Changing a nanobody against a YqaJ viral recombinase domain-containing protein

The target is the YqaJ viral recombinase domain-containing protein from 16SrI.

Target sequence, possibly a single domain: MFSASLDGYNEKTNTLLEIKCPYVDENNNISSTWNGFFSHQEVPLNYGAQVQCQLYCSQAQFAYFLVYFRDTNYHLVRIYQDNNFINQMITDSKKYLELLHNAKQKLF

Starting nanobody, numbered sequentially along the chain: QVQLVESGGALVQPGGSLRLSCAASGFTSAPSFARWYRQAPGKEREWVAGMLISSGVKSYEDSVKGRFTISRDDARNTVYLQMNSLKPEDTAVYYCNVQSLRNYWGQGTQVTVSS

This is the structural model for those sequences.
């Protein structure tokens, strides 16, 4: 089975859709990337961070995170904007730009 | 009332094998996940293996991958953990977890690997 990911936006409901089709081998085993999902339905960190950036940029209400594991069975998780994560991302970006500005001023 | 009863824990020598069972009853909603956790003395409970009930897709903690196999018997509503090539580090109380609308836990079964 081949893994794929799709993004979508529904303007009538102001929601995002993220679809994952992780590879499952012939023995029904899956990558350890998904261990958190199997242990406590945690969306893998890298995919969660990508969705947070998309939520911030689109201002959508939330994203549906839909996962297909082999056949037609799926799992649906709703991901809401995480203001703490978003604020930290913005703060880190601003700190970086301030460091560049201060360095340029010291050269002149 | 949902009940999970683990069995099969025993004292075994290193390199040995054990099969744990988790008999489930009382579910009114179809379960989605079956899992095994373990807790060694003085340590946090850690996830060992998990299975999507609908598809049979399985996931394992890295240290047990290749040695442990999670499985299920639908007719008996029983989840198993086949443990092979057991090591002293596998010594723990093993807990069954089944998720439907919420998480349900068994009381645990002791596995001891010692020479």
């Amino acid at each position: 089975m081949f893994s794929a990911s799709l993004d979508g936006y529904n303007e009538k409901t102001n929601t995002l859709l993220e679809i994952k089709c992780p590879y499952v081998d012939e023995n029904n085993n899956i990558s350890s990337t998904w261990n958190g999902f199997f242990s406590h339905q945690e969306v893998p960190l890298n995919y969660g961070a990508q969705v947070q950036c998309q939520l911030y940029c689109s201002q959508a209400q939330f994203a549906y995170f839909l996962v297909y594991f082999r056949d037609t069975n799926y799992h649906l998780v709703r991901i809401y904007q995480d203001n703490n994560f978003i604020n930290q991302m913005i703060t880190d970006s601003k700190k970086y730009l301030e460091l560049l500005h201060n360095a340029k001023q010291k050269l002149f | 009332q949902v009940q999970l009863v683990e069995s099969g824990g025993a004292l075994v020598q290193p390199g040995g094998s054990l099969r744990l069972s988790c008999a489930a009853s009382g579910f009114t909603s179809a379960p989605s996940f079956a899992r095994w956790y373990r807790q060694a003395p003085g340590k946090e409970r850690e996830w060992v293996a998990g299975m999507l009930i609908s598809s049979g897709v399985k996931s394992y903690e890295d240290s047990v991958k290749g040695r442990f196999t999670i499985s299920r018997d639908d007719a008996r509503n029983t989840v198993y953990l086949q443990m092979n090539s057991l090591k002293p580090e596998d010594t723990a109380v093993y807990y069954c977890n089944v998720q439907s609308l919420r998480n349900y836990w068994g009381q645990g079964t002791q596995v001891t690997v010692s020479s």

All structures and binding effects here come from computation, not measurement.

The binder's Arg35, in CDR1, lies against target Phe38 and Ser39 and hydrogen-bonds to their backbone. Is p.Arg35Phe predicted to improve on the starting design?

No, it is a large step backward, and no reliable binding arrangement emerges. A phenyl ring cannot donate arginine's hydrogen bonds, and its rigid bulk may also fit poorly here.

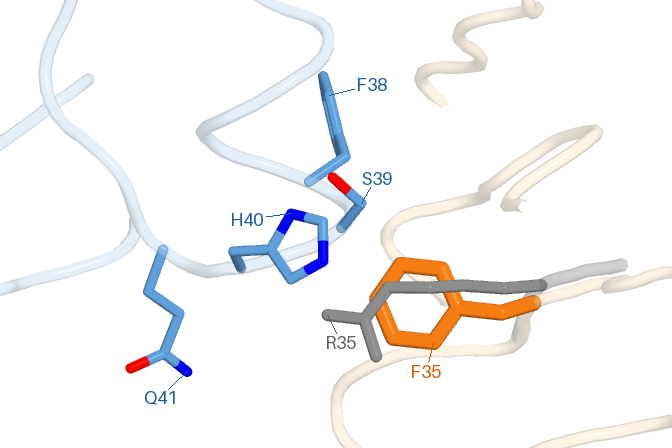
The p.Arg35Phe change beside target Phe38, Ser39, His40 and Gln41, with the old side chain gray, the new one orange and target residues blue. In every panel, a dashed line is a polar contact in that particular model; the text follows the consensus of the predictions, so the two can differ.

In CDR2, Ser55 grazes target Asn28, Phe69 and Asn73, while Ser59 hydrogen-bonds to target Asn35 and touches Phe38. How is predicted binding affected by p.Ser55Tyr with p.Ser59Arg?

Very negatively. The candidate cannot be placed on the target with confidence. Either larger side chain could crowd the interface, but their effects cannot be separated.

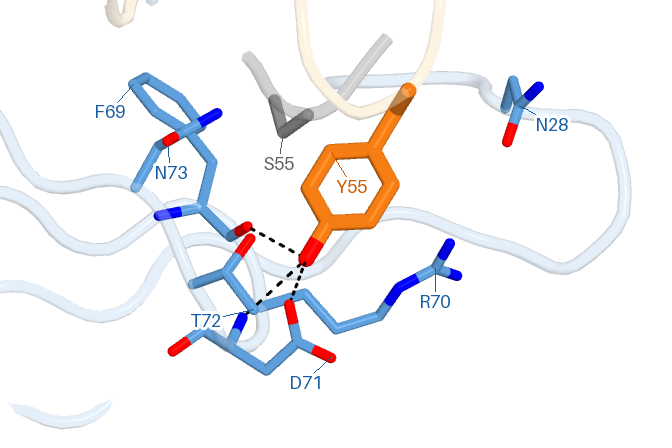
The p.Ser55Tyr change near target Asn28, Phe69, Asp71 and Asn73.

Suppose p.Ser32Thr alters a CDR1 residue with no lasting target contact, and p.Ser55Asn replaces the lightly touching Ser55. What happens to predicted binding?

It increases, and this candidate becomes the best design so far. Thr32 only brushes target His75. Asn55 hydrogen-bonds to target Asp71 and the Phe69 backbone, and its own backbone bonds to Arg70. These polar links offer a plausible reason, though this candidate alone cannot divide the credit.

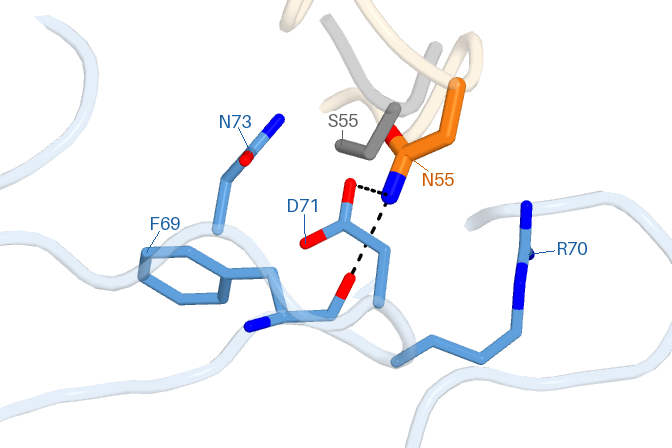
The p.Ser55Asn change with target Phe69, Arg70, Asp71 and Asn73.

Binder Arg35 holds the target backbone at Phe38 and Ser39, and Gln99 in CDR3 hydrogen-bonds to target Gln41. Is p.Arg35Asn with p.Gln99Lys predicted to improve on the best design so far?

No, it is roughly equal, and neither change is kept. The new asparagine retains a bond to the Phe38 backbone, and Lys99 rests against Gln41. Binder Ser59 gains a bond to the target's Ile30 backbone, while it and Val57 lose their packing against Phe38. Gains and losses may cancel.

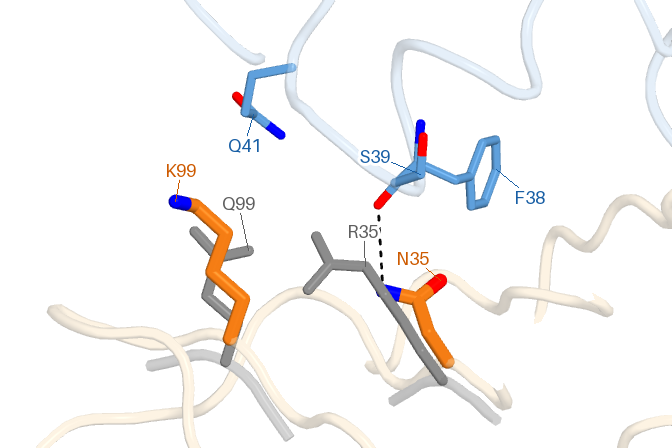
The p.Arg35Asn and p.Gln99Lys changes beside target Phe38, Ser39 and Gln41.

Phe33 in CDR1 nestles against target Phe37, Phe38, Gln41 and His75, and Val57 in CDR2 against target Val24, Ile30 and Phe38. How is modelled binding affected by p.Phe33Leu with p.Val57Phe?

Negatively, by a wide margin, with no dependable complex to inspect. Leucine may cover the aromatic patch less well, or phenylalanine may overfill the space that valine occupies.

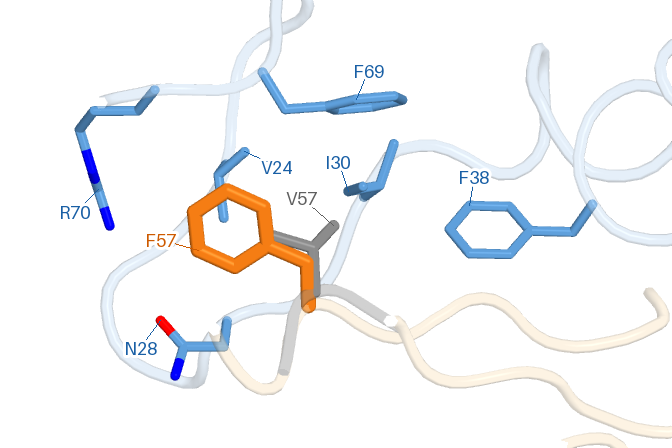
The p.Val57Phe change among target Val24, Ile30, Phe38 and Phe69.

Gly50 in CDR2 just reaches target Phe38, and binder Gln99 bonds to target Gln41. If p.Gly50Leu and p.Gln99Thr are introduced, what happens to predicted binding?

It decreases sharply, and the nanobody's placement becomes uncertain. Leucine may need room that glycine does not, while the shorter threonine might fall short of Gln41.

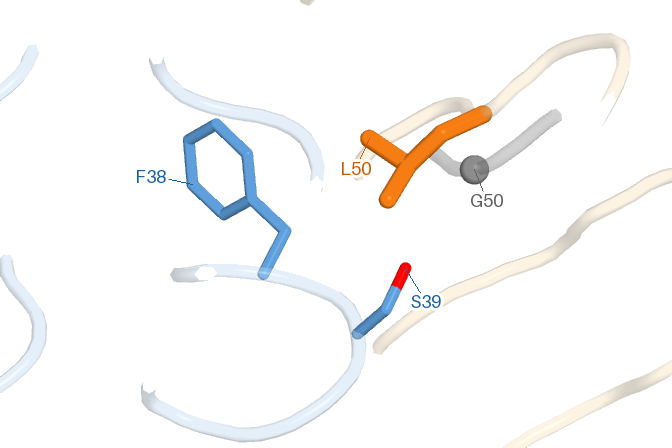
The p.Gly50Leu change next to target Phe38 and Ser39.

Binder Phe33 sits against target Phe38 and its neighbors, whereas Gly50 makes only glancing contact with it. Is p.Phe33Tyr with p.Gly50Asn expected to be an improvement?

No, it is a major setback that leaves no trustworthy picture of the contacts. Both changes bring polar groups toward a hydrophobic ring, where burying them could be costly. Crowding is also possible.

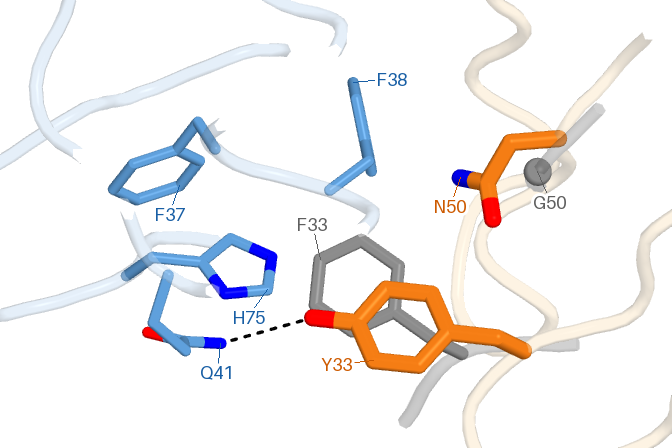
The p.Phe33Tyr and p.Gly50Asn changes with target Phe37, Phe38, Gln41 and His75.

Ser54 in CDR2 hydrogen-bonds to target Asp71, and binder Ser59 contacts target Asn35 and Phe38. How is computed binding affected by p.Ser54Arg with p.Ser59Trp?

Very negatively, and no convincing bound structure results. Although arginine could in principle pair with aspartate, either it or the bulky tryptophan may be too large for a site that holds serine.

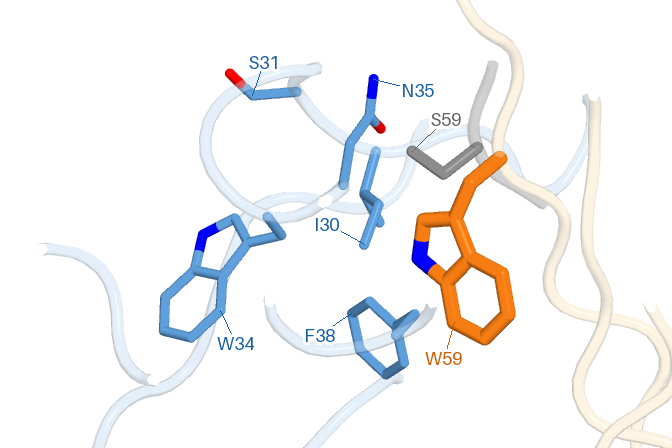
The p.Ser59Trp change near target Ile30, Trp34, Asn35 and Phe38.

Ala30 in CDR1 has no regular partner on the target, while binder Asn55 bonds to target Phe69, Arg70 and Asp71. What happens to predicted binding with p.Ala30Pro and p.Asn55Ser?

It falls steeply. Pro30 finds no partner either, the restored Ser55 merely skims target Asn28, Phe69 and Asp71, and binder Phe33 loses its packing against target His75. The missing hydrogen bonds probably matter, but proline may contribute.

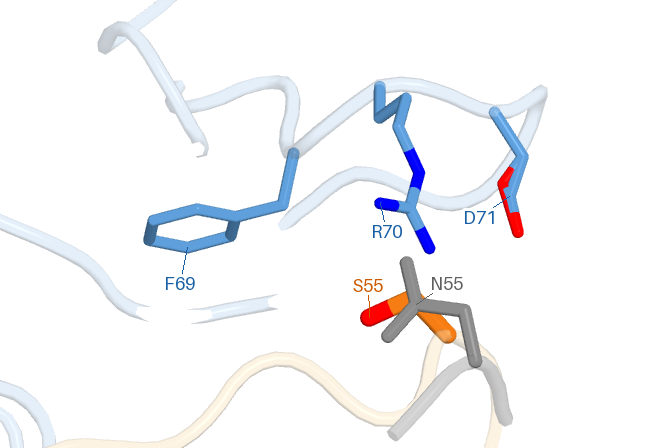
The p.Asn55Ser change beside target Phe69, Arg70 and Asp71.

Is p.Ala30Pro alone, at that same binder position without steady contacts, predicted to improve on the best design so far?

No, it is a step backward. Pro30 still does not engage the target, and binder Phe33 again loses target His75, perhaps because proline's constrained backbone reshapes CDR1. The previous candidate fares worse and differs only at position 55, which supports asparagine over serine there.

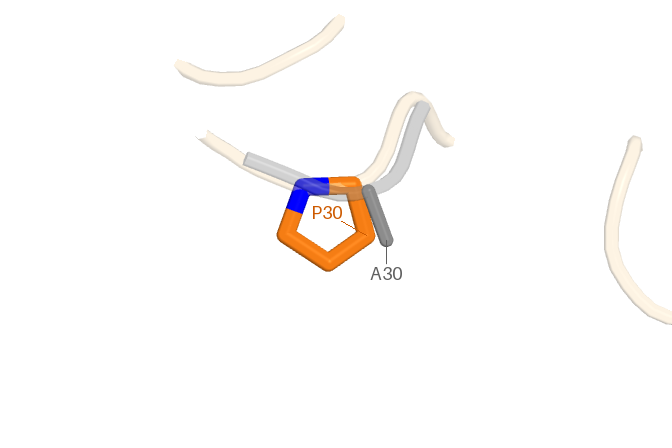
The p.Ala30Pro change, with no target residue near enough to draw.

The binder's Ser54 offers its hydroxyl to target Asp71. How is predicted binding affected by p.Ser54Tyr?

Positively, and the change joins Thr32 and Asn55 in the best design so far. Tyr54 lays its ring against target Asp71 and Asn73 and hydrogen-bonds to His75. The likely advantage is that tyrosine covers more surface while still supplying a polar tip.

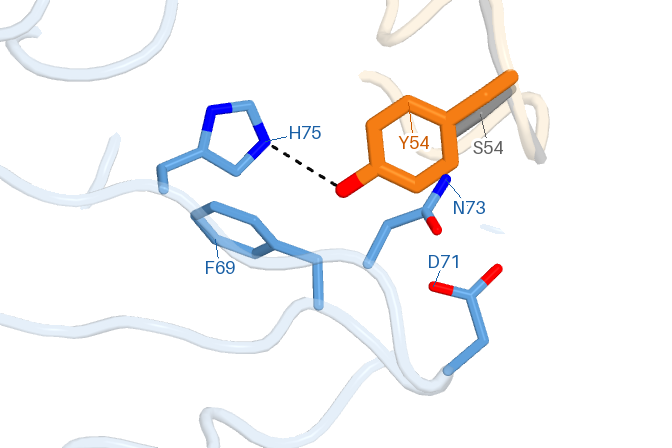
The p.Ser54Tyr change with target Phe69, Asp71, Asn73 and His75.

In this updated binder, Asn55 hydrogen-bonds to the backbone of target Phe69. Suppose p.Asn55Asp is introduced: what happens to modelled binding?

It decreases greatly, with no well-defined complex. Aspartate is about the same size as asparagine but lacks its amide donor and brings a negative charge near target Asp71, so the problem is probably chemistry rather than bulk.

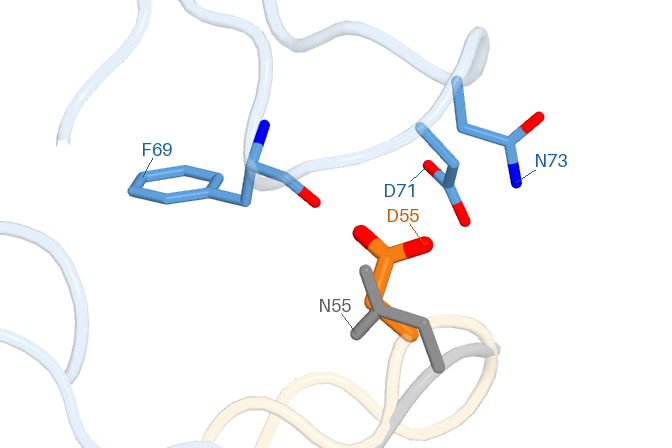
The p.Asn55Asp candidate laid onto the earlier design's pose, near target Phe69, Asp71 and Asn73.

Binder Gly50 still has only faint contact with target Phe38. Is p.Gly50Phe predicted to be an improvement?

No, it is far worse, and its contacts cannot be reliably assigned. Two aromatic rings can pack well together, but there seems to be no room for a second one here.

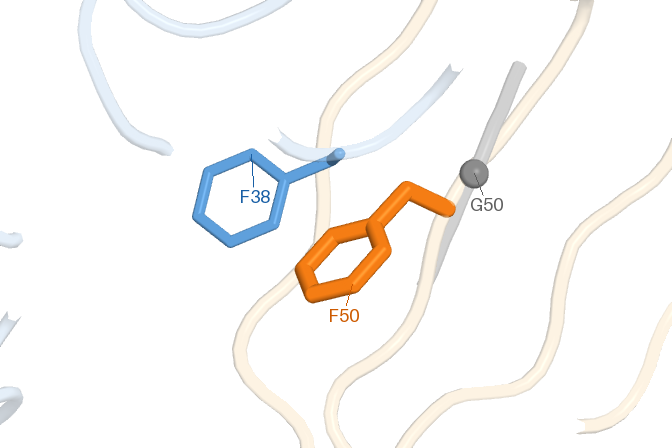
The p.Gly50Phe change beside target Phe38.

Binder Phe33 meets target Phe37, Phe38, Gln41 and His75, while Tyr54 rests on target Asp71 and Asn73 and bonds to His75. How is expected binding affected by p.Phe33Tyr with p.Tyr54Phe?

Very negatively, leaving the binding arrangement unresolved. Position 54 loses the hydroxyl suited to His75, and position 33 gains one that may lack a partner. Both candidates containing Tyr33 fare badly, but neither tests it alone.

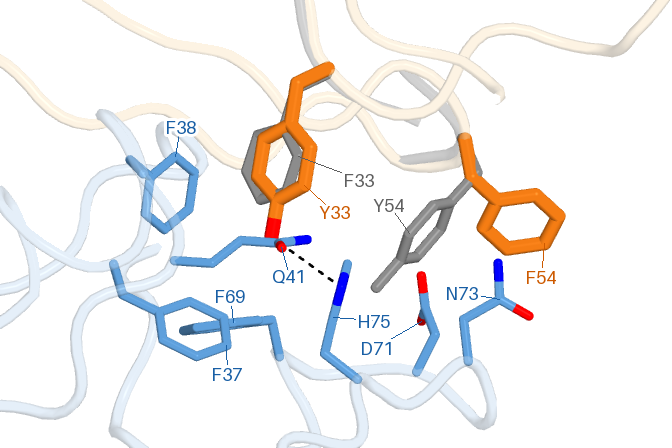
The p.Phe33Tyr and p.Tyr54Phe changes among target Phe37, Phe38, Asp71, Asn73 and His75.

If p.Gly50Val puts a compact, branched side chain where the binder's glycine grazes target Phe38, what happens to predicted binding?

It drops heavily, again without a credible complex. Even valine appears too large, although glycine's backbone flexibility could also be what this position needs.

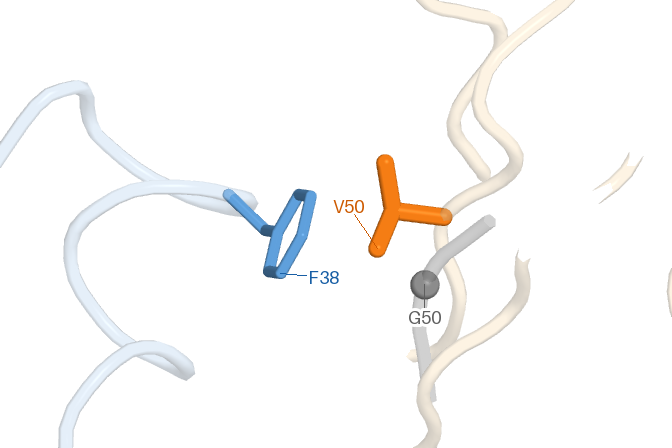
The p.Gly50Val change next to target Phe38.

Binder Phe33 contacts target Phe37, Phe38, Gln41 and His75, and Ser59 bonds to target Asn35 while touching Phe38. Is p.Phe33Trp with p.Ser59Ala predicted to improve on the best design so far?

Yes, it is an improvement, and both changes are kept. Trp33 meets the same four residues, and Ala59 stays against Phe38 without the hydrogen bond. The contacts alone do not explain the gain. The broader ring may cover the patch better, but neither change is tested separately.

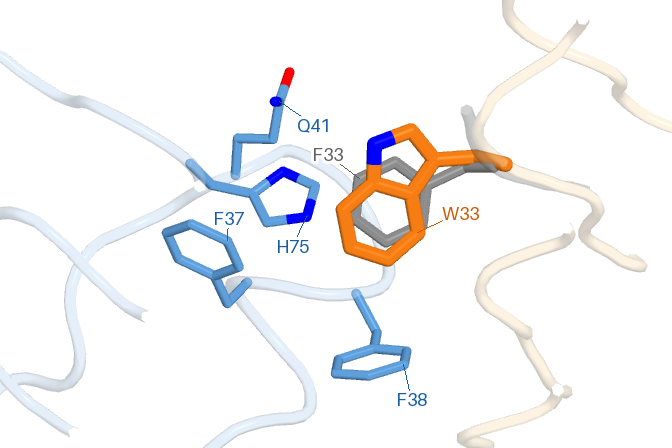
The p.Phe33Trp change with target Phe37, Phe38, Gln41 and His75.

That candidate is the best overall, carrying p.Ser32Thr, p.Phe33Trp, p.Ser54Tyr, p.Ser55Asn and p.Ser59Ala. It is predicted to bind far better than the starting design, with moderate confidence in the modelled interface.

Final sequence: QVQLVESGGALVQPGGSLRLSCAASGFTSAPTWARWYRQAPGKEREWVAGMLIYNGVKAYEDSVKGRFTISRDDARNTVYLQMNSLKPEDTAVYYCNVQSLRNYWGQGTQVTVSS

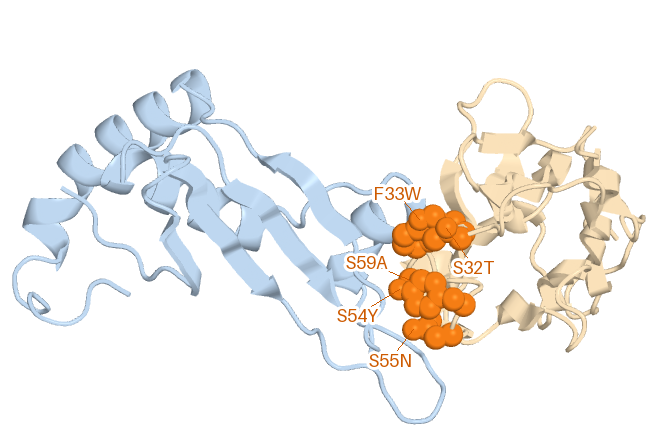
The whole final complex, with the target pale blue, the binder pale orange and side chains that differ from the start as orange spheres.

What, then, does this target want from a binder?

The predictions favor a close, largely hydrophobic fit around target Phe38, supplied by binder Trp33, Trp47, Leu52, Val57 and Ala59. They suggest a large aromatic at 33, a modest aliphatic at 57 and a small side chain at 59, although those readings rest on paired changes. Glycine is favored at 50, where valine and phenylalanine each do great harm on their own.

Around that core, they favor hydrogen bonds. Binder Arg35 and framework Tyr37 engage the target backbone around Ser39, while the binder's backbone bonds to target Asn28 and Ile30 at Lys58 and to target Asn35 at Tyr60. Binder position 35 seems to suit a donor, with asparagine tolerated alongside Lys99. Toward the target's stretch from Phe69 to His75, the preferred residues are tyrosine at 54, offering a ring and a hydroxyl, and neutral asparagine at 55.

The predictions argue against phenylalanine at binder position 35, aspartate at 55, added bulk at 50 and proline at 30. With less certainty, they also discourage leucine or tyrosine at 33 and large side chains at 57 and 59.